# Designing an antibody against a viral tail assembly chaperone

The target is a viral tail assembly chaperone, or possibly one domain of it. The site is mostly helical, with a short loop alongside, and mixes hydrophobic, polar and charged side chains.

Target sequence: MSNTDSILDTTKKLLGFESDYTAFDLDIITHINTVFSTLQSLGVGPEQGFMITDKESVWDEFTGLDMMNSVKSYMFMRVRLMFDPPTTSFHLESLKKMAEEIEFRLSVQAEEVNNTWLTTMPEISSHIMGSKE

Starting antibody Fv: VH: QVQLQQSGPGLVKPSGTLSLTCAVSGASVSDDYLWSWVRQSPGRGLEWIGGIDSDGTTYYSPSLKSRVTMSVDQPKNQFSLHLTSVTAADTAVYYCARFEPLTGYWGQGTLVTVSS VL: DIQLTQSPSSLSVSVGDRVTITCRASQAIDLFLAWYQQKPGKAPKLLLYAVSFLQSGVPSRFSGSGSGTDFTLTISSLQPEDFATYYCQHLDKYFFFGGGTKVEIK

HC and LC mark the antibody's heavy and light chains, each numbered sequentially; residues without a chain label are the target's. All structures and effects here are computed, and binding has not been measured. Each mutant is built on the running best and compared with it.

## LC D92I

Is LC D92I worth pursuing? No, predicted binding is far worse, and it is dropped. The CDR-L3 aspartate only grazes F90 and H91, yet with isoleucine no reliable complex emerges. Such slight contacts do not explain the loss.

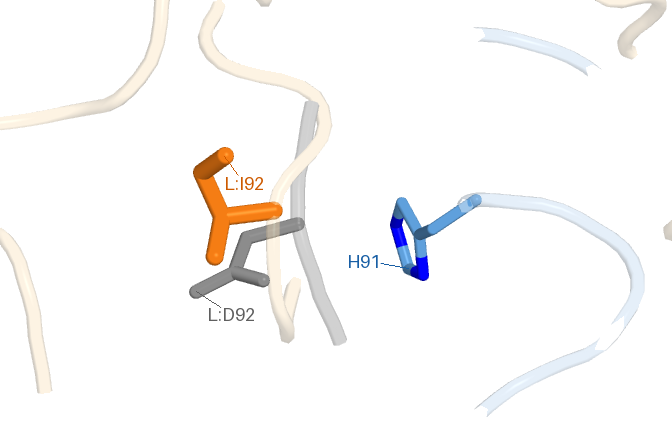
LC D92I near H91, with the old side chain gray, the new one orange and target residues blue. Only one of the repeated predictions is pictured each time, with dashes for its possible hydrogen bonds; the text counts only contacts that most of the models share.

## HC S54F

Does HC S54F favour or disfavour binding? It favours predicted binding and becomes the running best. The CDR-H2 serine has no stable contact, and phenylalanine merely brushes S89. The benefit may be indirect: LC F32 gains S94, LC L91 gains H91, and the LC D92 backbone hydrogen-bonds to H91.

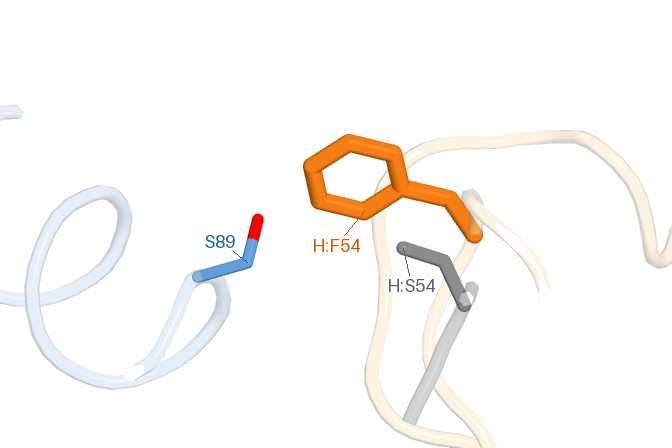
HC S54F beside S89.

## HC L34F

Is binding enhanced by HC L34F? No, it is predicted to diminish, so leucine stays. Both side chains rest against F90 from CDR-H1. HC D53 gains hydrogen bonds to the S89 and F90 backbone, but LC L91 loses F90 and H91, and LC D92 loses its hydrogen bond. Those light-chain losses may outweigh the gain.

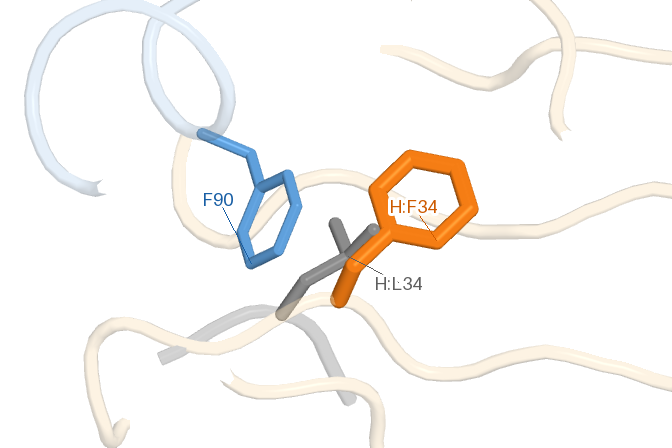
HC L34F beside F90.

## HC D32E

Is HC D32E a poorer binder than the running best? No, it is predicted to be equivalent, and is not kept. The longer CDR-H1 side chain touches E93, and its backbone hydrogen-bonds to K97. It still puts negative charge near E93, however, which may offset these additions.

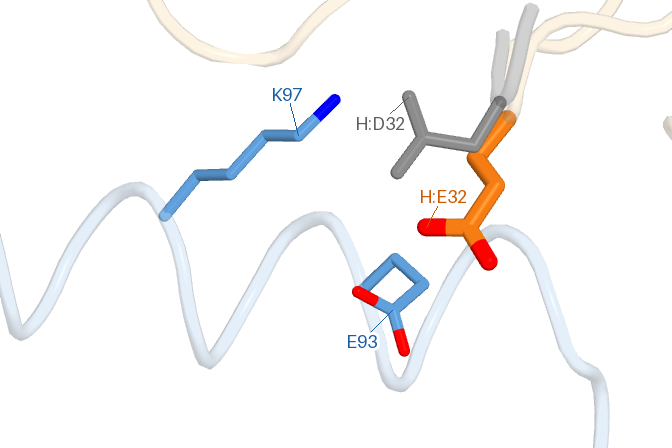
HC D32E with E93 and K97.

## HC Y59T and LC D30S/L54T/L91P

Is this mutant worth pursuing? No, predicted binding falls sharply, and it is discarded. HC Y59T gives up T88, and LC L91P gives up F90 and H91. LC D30S trades F76 contact and an R80 salt bridge for a hydrogen bond to the L14 backbone. LC L54T preserves its backbone bond to R105. Lost packing and lost charge pairing could both contribute.

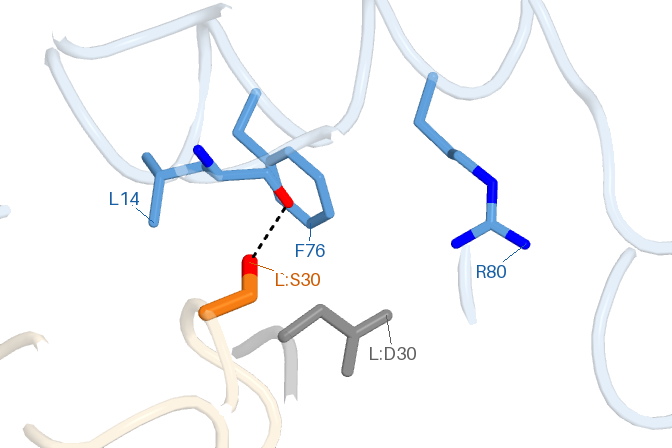
LC D30S with L14, F76 and R80.

## HC D32E/L34Y and LC L31N/F32V

Do these mutations favour or disfavour binding? They favour it in the prediction, and all are carried forward. HC Y34 stays against F90, HC E32 sits clear of E93, and HC D53 bonds to the S89 and F90 backbone. In CDR-L1, LC L31N exchanges packing against L14, S73 and F76 for glancing contact with S73 and M77. LC F32V releases S94 but retains H91, L95 and M98. Smaller or more polar CDR-L1 residues may let the antibody settle differently, though no single mutation can be credited.

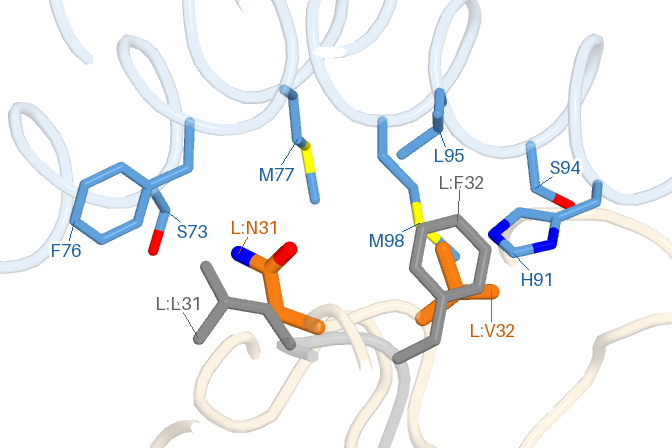
LC F32V and L31N facing S73, F76, H91, L95 and M98.

## HC Y34N and LC D30E/Y49H/A50T

Is binding enhanced by this set? No, it is predicted to be greatly diminished, and the set is dropped. HC N34 still meets F90, LC E30 keeps its bonds to R80 and H91, and LC T50 still meets M98. But the framework mutation LC Y49H loses an R105 hydrogen bond and most contact with M98, while HC L102 leaves M98 and E101. A looser hold on this helix is one plausible cause.

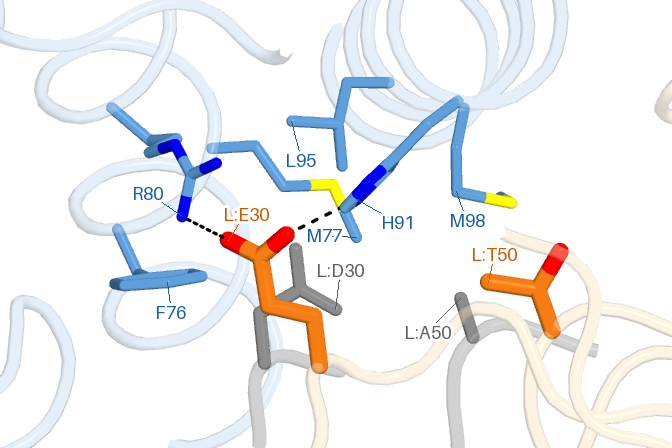
LC D30E and A50T near R80, H91 and M98.

## HC Y33S

Is HC Y33S a poorer binder than the running best? No, the two are predicted to be comparable, and tyrosine stays. Neither side chain engages the target steadily, which probably explains why removing this CDR-H1 ring matters so little.

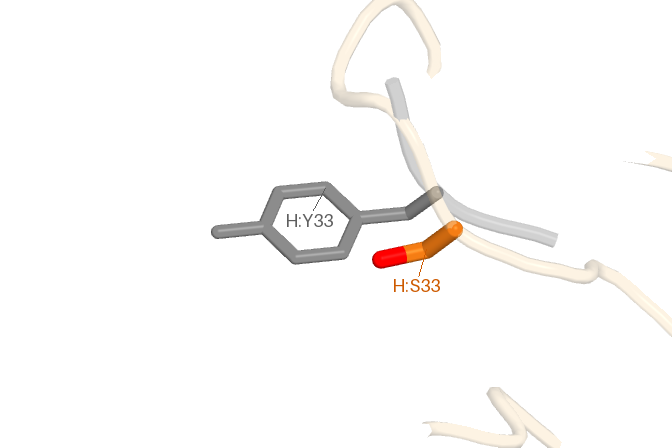
HC Y33S, with no target residue close enough to draw.

## LC F53L

Is LC F53L worth pursuing? Yes, it is predicted to bind better and becomes the running best. In CDR-L2, leucine gives up the ring's contacts with S70 and S73, keeps I102 and R105, and adds E101. Elsewhere, HC Y59 reaches T88, HC P101 reaches F90 and HC L102 reaches K97, although some other contacts lapse. The smaller hydrophobic group may seat more easily along the helix.

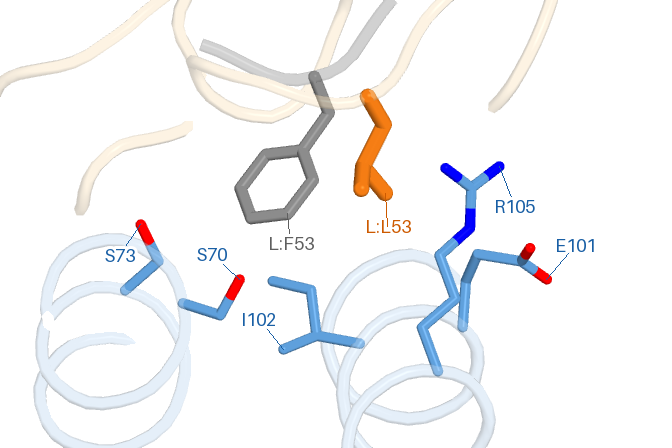
LC F53L among S70, S73, E101, I102 and R105.

## HC F54I/D55H/F99G and LC L91M

Does this combination favour or disfavour binding? It strongly disfavours predicted binding and is set aside. HC F54, by now touching S89, F90 and E93, keeps only E93 as isoleucine. HC F99G loses F90, LC L91M moves from F90 and H91 to S94, and HC D55H still skims S89. HC D53 also loses its bonds to the target backbone. Much of the enclosure around F90 disappears, a likely cost.

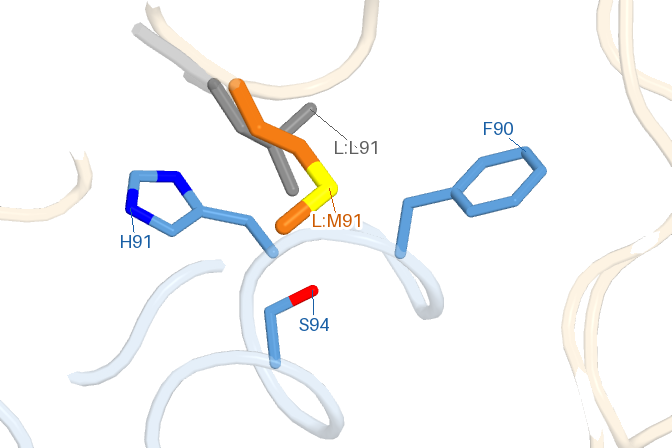
LC L91M with F90, H91 and S94.

## HC Y34I/Y59P/L102M and LC I29F

Is binding enhanced here? No, the prediction shows it diminished, and nothing is kept. HC Y34I retains F90, but HC Y59P loses T88. In CDR-H3, HC L102M holds K97 while swapping M98 for E101. LC I29F remains at the fringe of L14. HC F99 also leaves F90 and LC V32 leaves L95, so thinner hydrophobic packing may be responsible.

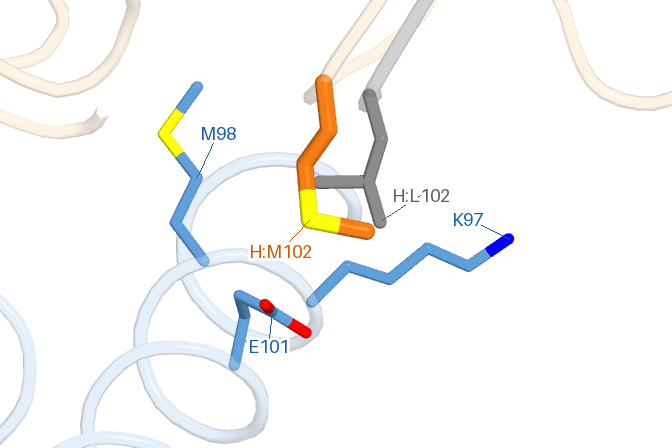
HC L102M with K97, M98 and E101.

## LC K93Y

Is LC K93Y a poorer binder than the running best? Yes, much poorer by prediction, so lysine stays. Both residues lie against T88 from CDR-L3, but with tyrosine HC P101 loses F90, HC L102 loses K97 and LC A28 loses K13. The rigid ring may shift the whole antibody; its own contact does not explain the drop.

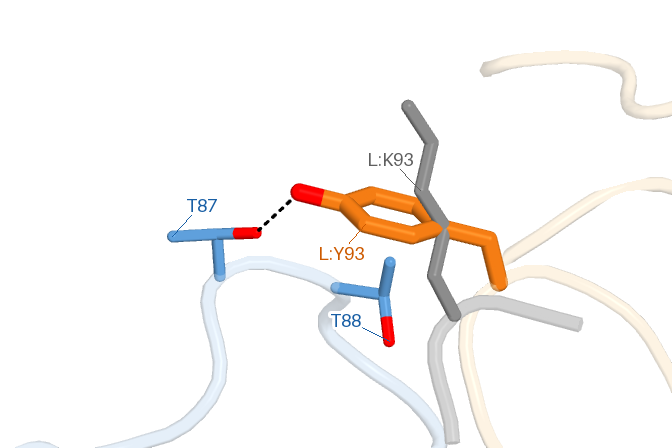
LC K93Y beside T87 and T88.

## LC A28P/D30N/V51P/F95S

Is this mutant worth pursuing? No, it is expected to bind far worse and is discarded. The prolines preserve contact with K13 and a slight brush with S73, respectively. LC D30N still hydrogen-bonds to H91, but the neutral amide loses the R80 salt bridge and L95 contact. LC F95S loses F90, as do HC F99 and HC P101. Either the missing charge or the uncovered ring could matter.

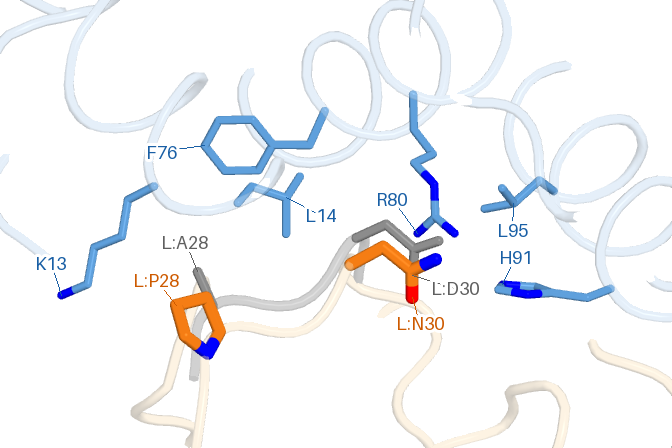
LC D30N and A28P near K13, R80, H91 and L95.

## LC L91V

Does LC L91V favour or disfavour binding? It does neither in the prediction, and leucine stays. Valine keeps F90 but no longer reaches H91, and HC P101 slips off F90. A shorter hydrophobic side chain apparently suffices here.

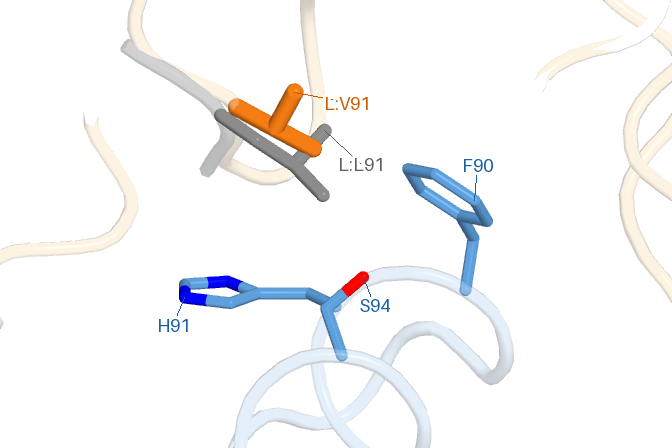
LC L91V with F90, H91 and S94.

## HC Y34F/F54S and LC N31L/L91I

Is binding enhanced by these mutations? No, predicted binding is much diminished, and they are dropped. HC F34 and LC I91 keep F90, though the latter loses H91. HC F54S abandons S89, F90 and E93, and LC N31L trades a hydrogen bond to S73 for contact with F76. HC D53 again loses its bonds to the target backbone. The added hydrophobic contact seems not to repay these losses.

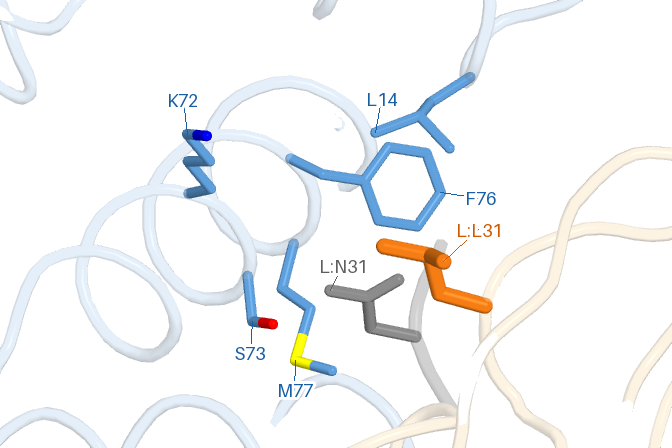
LC N31L near S73 and F76.

## HC F54Q/L102K and LC S52N/L91V

Is this mutant a poorer binder than the running best? No, it is predicted to bind better, and all its mutations are kept. HC F54Q retains F90 and hydrogen-bonds to E93. HC L102K keeps K97, leaves M98 and forms a salt bridge with E101. LC S52N turns a faint touch on S70 into a hydrogen bond, while LC L91V, neutral alone, keeps F90. LC Y49 also bonds to E101. Better polar pairing plausibly helps, though the individual contributions are unresolved.

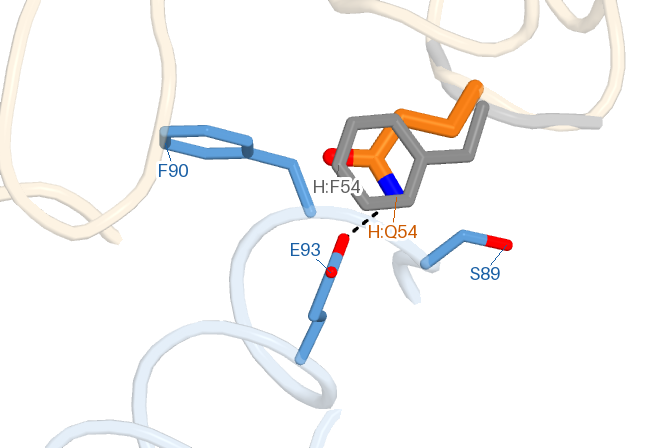
HC F54Q with S89, F90 and E93.

## What the target asks of a binder

That last mutant is the best overall, with a confidently modelled interface and far better predicted binding than the starting antibody.

Final sequence: VH: QVQLQQSGPGLVKPSGTLSLTCAVSGASVSDEYYWSWVRQSPGRGLEWIGGIDQDGTTYYSPSLKSRVTMSVDQPKNQFSLHLTSVTAADTAVYYCARFEPKTGYWGQGTLVTVSS VL: DIQLTQSPSSLSVSVGDRVTITCRASQAIDNVLAWYQQKPGKAPKLLLYAVNLLQSGVPSRFSGSGSGTDFTLTISSLQPEDFATYYCQHVDKYFFFGGGTKVEIK

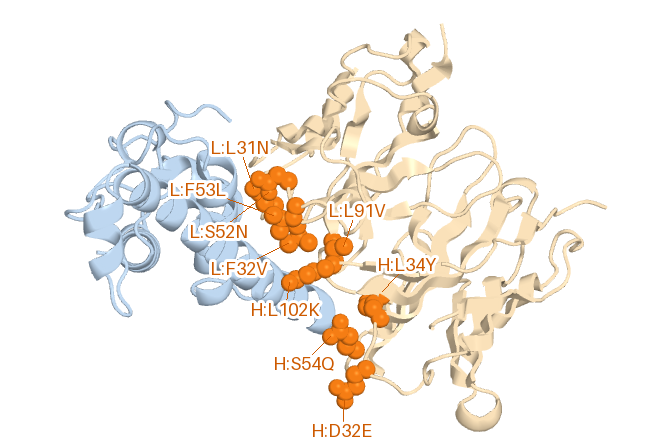
The final complex, with the target pale blue, the antibody pale orange and mutated side chains as orange spheres.

The predictions favour enclosing F90 with aromatic and aliphatic side chains: HC Y34, F99 and P101, and LC F95 with leucine or valine at LC 91. Nearby, HC D53 bonds to the target backbone, and HC Y59 and LC K93 meet T88. Modest hydrophobic groups suit the helix, with LC V32 against L95 and M98 and LC L53 against E101 and R105, supported by the ring of LC Y49.

Around this core, the favoured design matches polar partners: LC D30 with R80 and H91, LC D92 with H91, HC K102 with E101, HC Q54 with E93, and LC N31 and N52 with S73 and S70. Several of these arrived together, so their separate worth is uncertain.

The predictions argue against LC D92I, LC K93Y and, in the background where it is tested alone, HC L34F. They also disfavour combinations that strip packing from F90 or remove the negative charge facing R80.